# Editing a minibinder against Petrotoga mobilis IspF

The target was 2-C-methyl-D-erythritol 2,4-cyclodiphosphate synthase (IspF) from Petrotoga mobilis, an enzyme of isoprenoid precursor biosynthesis.

Target sequence: MLKIGFGYDVHPFAENRRLILGGVVINHPKGYGLLGHSDGDVFFHALIDSLLGMCGLGSIGEYFPESKEFENISSSILLEKTIDLINKRYIVKINNIDVVIISKSVNISSITGQIKNNTSCILNLEVSRINLKGKSGNGLGVGGNDQGIEVYCTILGEIDEI

Starting sequence of the 80-residue binder: NEEKKEIRKLLKESEKLAKEALKILKEIGAKDDEIENVADFVETLQEMNDDEEFEVNLDIVKIMLKKRKKLKKRVEELAQ

Modelled complex:
Amino acid sequence: MLKIGFGYDVHPFAENRRLILGGVVINHPKGYGLLGHSDGDVFFHALIDSLLGMCGLGSIGEYFPESKEFENISSSILLEKTIDLINKRYIVKINNIDVVIISKSVNISSITGQIKNNTSCILNLEVSRINLKGKSGNGLGVGGNDQGIEVYCTILGEIDEI
Amino acid sequence: NEEKKEIRKLLKESEKLAKEALKILKEIGAKDDEIENVADFVETLQEMNDDEEFEVNLDIVKIMLKKRKKLKKRVEELAQ
């Protein structure tokens, strides 16, 4: 059965944090990272939500609450855990993923290749099925006012019962 | 620094193994999407190995080593 999923996430900038997007470590011009209970990887968070949504399994916070167990955890590990939980219940074939990343201060186009490569490896999905679009936000919203980074992730796949 | 050097060694070994696996998968006529996925993995490892200023994300490296291990098992099964 064909299904779509949609994920949205936003994290504010913070000092004394590493900036990690799609597993890529980035040097922010002002030395900022993203605030979060995990490592703050807003790209993987939105992707997790889109995967859960495609499978009708709710949202990231239901499975990875802000508890001591998940404090400072890598979002790539959360993504692996999400894939494992999904595969216990369904046979999933991802068709494609299409993502918007909104940031004024981070040059998304310079890192899209690396983000796609990491995502491809984790999902075992061909790079050609993953598309990323960087937007400045045009001075509007959280991303456009340079308060943080926003991600919108859509996914299309085939879901079957085991 | 020695930890980074050892990670670089593991990634270079992984590239060699992935290239060999890709060759075998092509020779035995594996599905096109499997071949494309493994080719993407080879390119990923090549990009990481070509970037001398690459900042190591250990969690991503661990995932790539897991993928290498699964790929090796896949090829061994097909050789039986």

The site on the target comprised helical surfaces around S76–E80 and Q114–I122, bordered by loop residues including G23, V25, S74 and N124–E126. All structures were predicted, and every binding outcome was computed from them rather than measured. Each mutant was made from, and compared with, the best binder so far, called the incumbent.

## 1. D32S, D33E, T44V, I60V

Binder T44 lay against target N117 and C121, and I60 against target G23 and N118. D33 sat near the like-charged target E126, while D32 had no stable contact. Per the model, these edits probably lowered affinity greatly. The binder shifted, moving V44 to target N124 and L125, and V60 to target N118, C121 and I122. No single edit could be blamed.

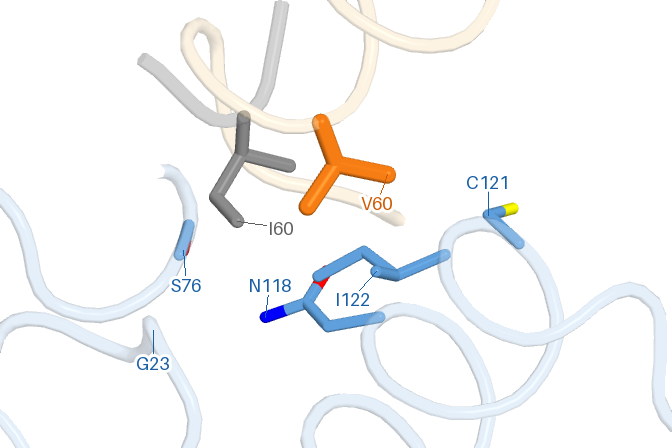
I60V near target G23, N118, C121 and I122, with the old side chain gray, the new one orange and target residues blue. Only one of the repeated predictions is pictured each time, with dashes for its possible hydrogen bonds; the description keeps to bonds found in a majority of the models.

## 2. F41L, N57Q, I60A

Binder F41 touched target C121, loop residue N57 hydrogen-bonded to the target G23 backbone, and I60 met target G23 and N118. The mutant was predicted to stick far worse than the incumbent. It could not be placed reliably, leaving no contacts to interpret.

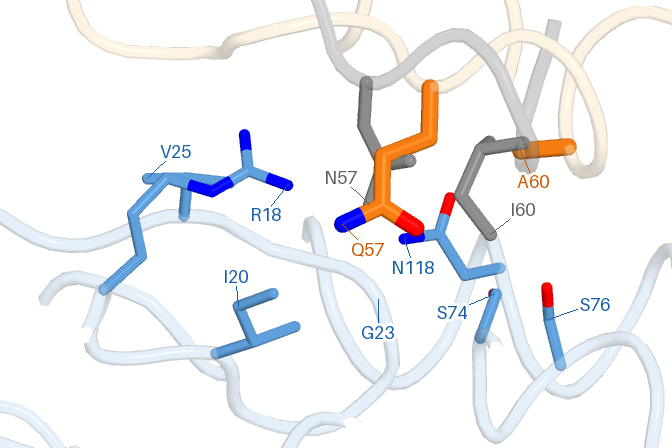
N57Q and I60A with target I20, G23, V25, S74 and N118.

## 3. R8K, F41L, N57Q, I60A

The same edits were joined by R8K, at a helix 1 position without stable target contact. Compared with the incumbent, this binder showed a predicted gain in affinity, and all four edits were carried forward.

In a shifted pose, Q57 rested on target I20, paired backbones with G23 and hydrogen-bonded to target D39 and S74. Glutamine's extra methylene plausibly let its amide reach these polar partners. L41 still touched target C121, while the small A60 only grazed the surface. R8K alone separated this mutant from the previous one, and the contacts did not explain its effect.

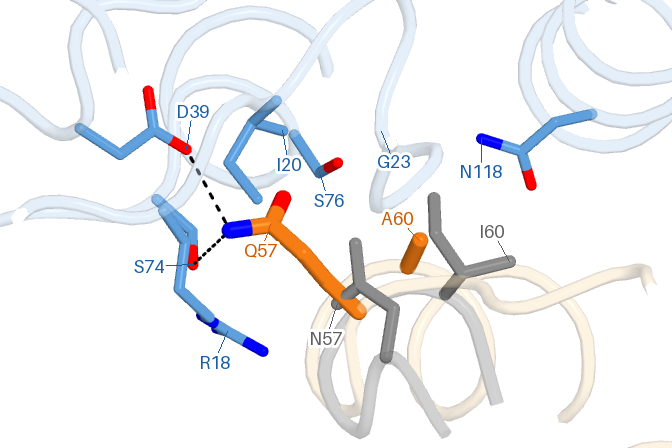
N57Q and I60A with target I20, G23, D39, S74 and N118.

## 4. M48Q, E55I, Q57Y

Binder M48 lay against target N117, E55 paired backbones with target V25, and Q57 linked target G23, D39 and S74. Per the model, the edits probably cut affinity sharply, and no dependable pose emerged. Tyrosine may have been too bulky for the glutamine's niche, although the other edits could have contributed.

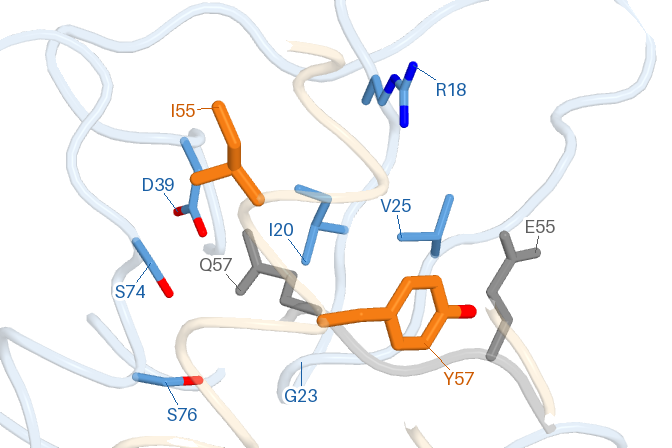
Q57Y and E55I with target I20, G23, V25, D39 and S74.

## 5. E3W, F54Y, R68T

Binder E3 grazed target R18, F54 rested on target V24 and Q114, and R68 hydrogen-bonded to target N124 and the C121 backbone. The mutant was predicted to stick worse than the incumbent. Y54 gained a hydrogen bond to target N118, but W3 and T68 made no lasting contact. Threonine was probably too short to replace arginine's bonds, a loss that may have outweighed the gain.

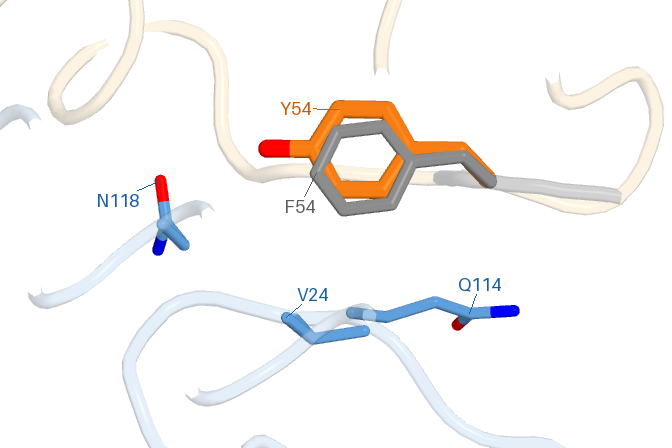
F54Y with target V24, Q114 and N118.

## 6. A21S, K23E, D50E

Binder A21 and K23 in helix 1, and D50 in helix 2, had no persistent target contact. The mutant showed a slight predicted gain in affinity and became the incumbent. The new side chains also stayed off the target. Elsewhere, binder D40 gained a hydrogen bond to the target V127 backbone and I63 met target I122, so any benefit was presumably indirect.

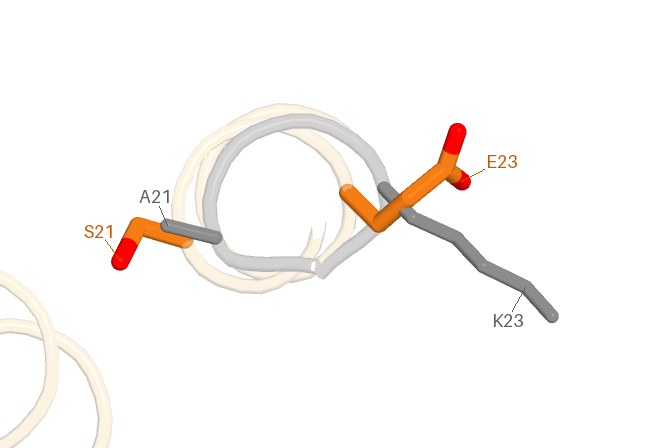
A21S and K23E, with no target residue near enough to draw.

## 7. D40K, E47Q, F54E, R68I

Binder D40 contacted target E126 and V127, E47 brushed target N117, F54 covered target Q114, and R68 bonded to target C121 and N124. Per the model, these edits probably lowered affinity greatly. K40 and I68 disengaged, whereas Q47 and E54 kept their neighbors. Losing hydrogen bonds to the target backbone from both helices was a likely cause.

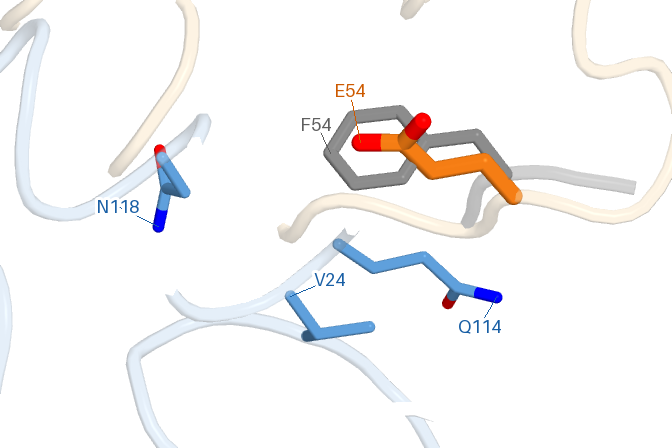
F54E with target V24, Q114 and N118.

## 8. D40Y

Binder D40, in helix 2, lay against target E126 and hydrogen-bonded to the V127 backbone. The binder bearing D40Y was predicted to stick about as well as the incumbent, which was retained. Y40 spread over target N124–E126 and bonded to the N124 and L125 backbone, apparently trading one attachment to this loop for a comparable one.

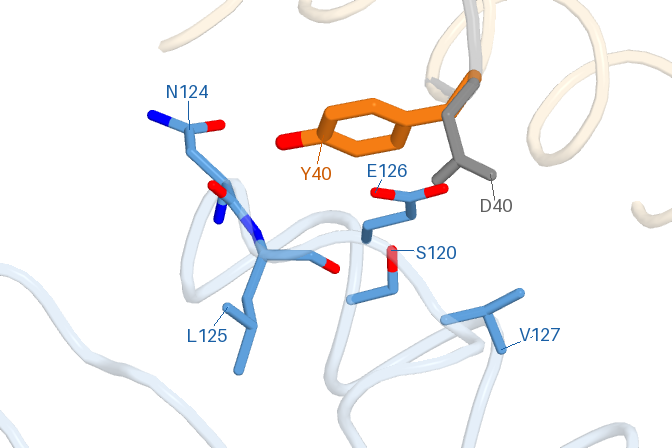
D40Y with target N124, L125, E126 and V127.

## 9. F54E, Q57N, L58E

Binder F54 touched target Q114, Q57 bonded to target G23, D39 and S74, and L58 had no regular target partner. Relative to the incumbent, the mutant showed a large predicted loss of affinity. Its placement was uncertain. Replacing two hydrophobic residues with acids may have unsettled the already acidic binder loop and the start of helix 3.

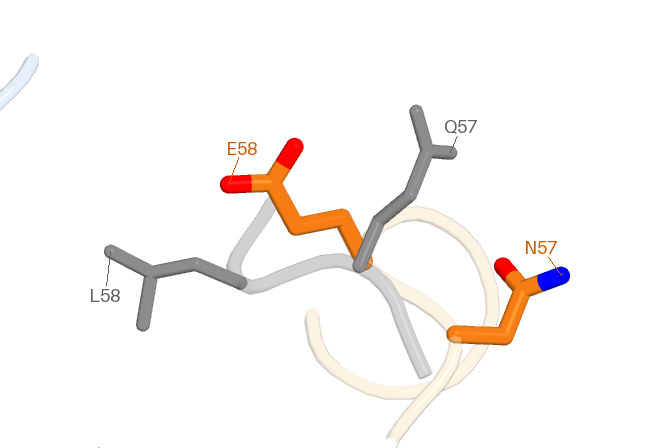
Q57N and L58E, with the old binder laid onto the new pose and no target residue near enough to draw.

## 10. T44V, Q57N, A60I

Binder T44 sat on target N117 and C121, Q57 reached target I20, D39 and S74, and A60 skimmed target S76, N118 and I122. Per the model, the edits probably lowered affinity. V44 added target V127, and I60 pressed against target F44, S76, N118 and I122. N57, however, kept only the backbone pairing with target G23. The added packing apparently did not compensate for the shorter amide's lost bonds.

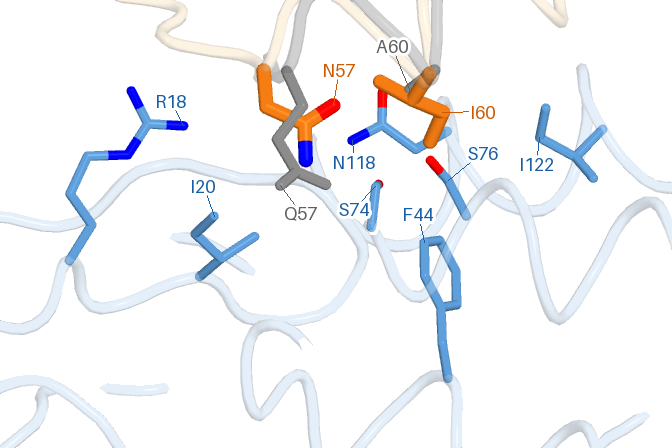
Q57N and A60I with target I20, F44, S74, S76, N118 and I122.

## 11. L41N, Q57N, R68I

Binder L41 and R68 both engaged target C121 and N124, while Q57 bridged the target loops. The mutant was predicted to stick worse than the incumbent. The pose moved, and N57 bonded to target G23, Q114 and N118, leaving D39 and S74. N41 only grazed target N124, and I68 lost contact. The new bonds seemingly failed to offset these losses.

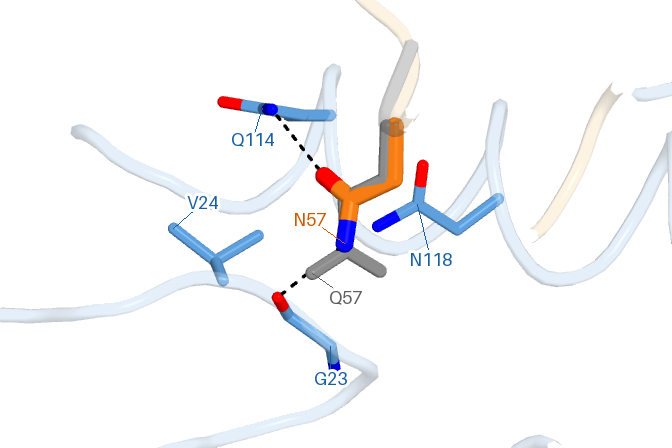
Q57N with target G23, V24, Q114 and N118, the old binder laid onto the new pose.

## 12. F54Y

Binder loop residue F54 rested on target Q114. Compared with the incumbent, the binder carrying F54Y showed a predicted gain in affinity, and the edit was kept. The ring stayed on target Q114 while adding packing and a hydrogen bond to N118, probably because its hydroxyl suited this amide-rich patch. This suggested that mutant 5 had suffered from R68T or E3W.

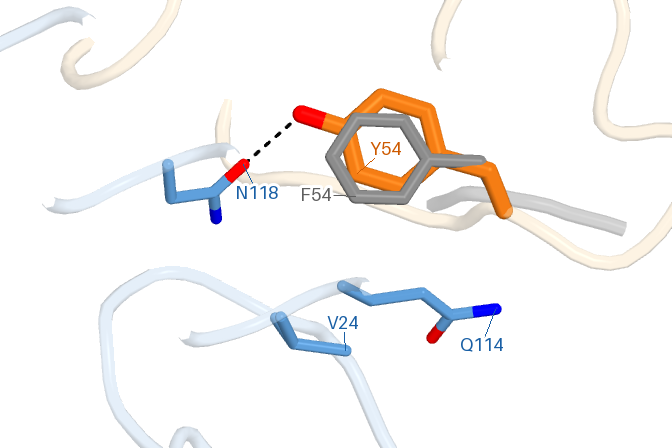
F54Y with target V24, Q114 and N118.

## 13. E53Y, V56L, M64N

Binder E53 lightly touched target Q114, and V56 brushed target G23, V25 and N118. M64, in helix 3, nestled against target N118, C121 and I122. Per the model, the edits probably reduced affinity greatly, and no trustworthy pose resulted. A short, polar asparagine plausibly could not replace methionine on this partly hydrophobic patch, though M64N was not tested alone.

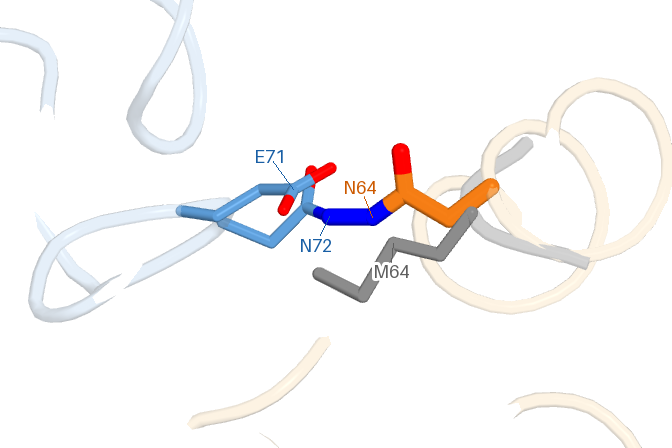
M64N with target E71 and N72, the old binder laid onto the new pose.

## 14. K31E, D40R, D51S, A60V

Binder D40 hydrogen-bonded to the target V127 backbone and D51 to target Q114. A60 grazed target S76, and K31 had no stable contact. The mutant was predicted to stick slightly worse than the incumbent. R40 stayed against target E126 and V60 met target N118, but the hydrogen bonds from binder positions 40, 51 and 54 disappeared, which may explain the small decline.

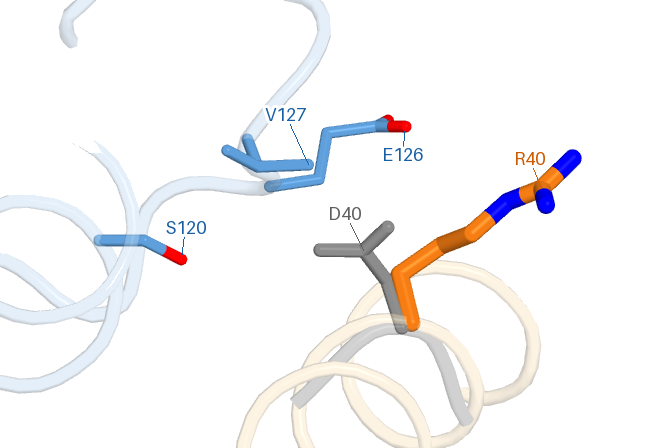
D40R with target S120, E126 and V127.

## Final design and interface requirements

The best design was mutant 12, which carried R8K, A21S, K23E, F41L, D50E, F54Y, N57Q and I60A. It was predicted to bind far better than the start, with a confidently modelled interface.

Final sequence: NEEKKEIKKLLKESEKLAKESLEILKEIGAKDDEIENVADLVETLQEMNEDEEYEVQLDAVKIMLKKRKKLKKRVEELAQ

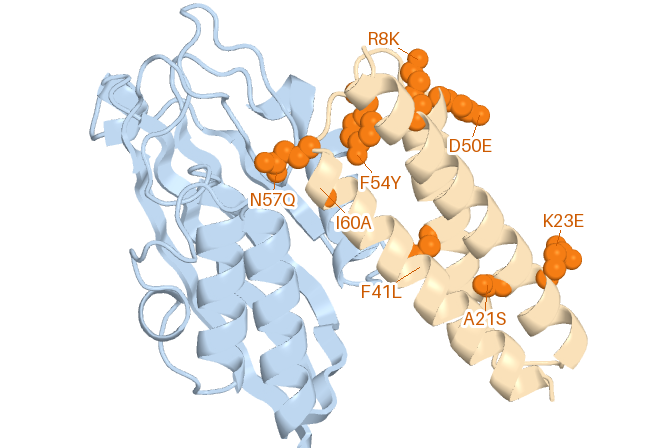
The final complex, with the target pale blue, the binder pale orange and side chains that differ from the start as orange spheres.

The predictions favored two binder helices packed around target N117–I122, with the connecting loop supplying hydrogen bonds. In that loop, tyrosine at 54 had the clearest support. Glutamine at 57 reached target D39, D51 bonded to target Q114, and the backbones of 55 and 57 paired with target V25 and G23.

On the helices, the favored design packed through T44 and the hydrophobic L41, L45, M48, I63 and M64, with alanine sufficient at 60. Around this core, binder D59 bonded to target S74, K66 formed a salt bridge with target E80, and the long R68 reached target C121 and N124. Position 40 accepted aspartate or tyrosine, both of which bonded to the target backbone.

The predictions disfavored asparagine or tyrosine in place of Q57, glutamate at 54, asparagine at 41 or 64, short side chains at 68 and positive charge at 40. These cautions remained tentative, because each came from mutants with several edits.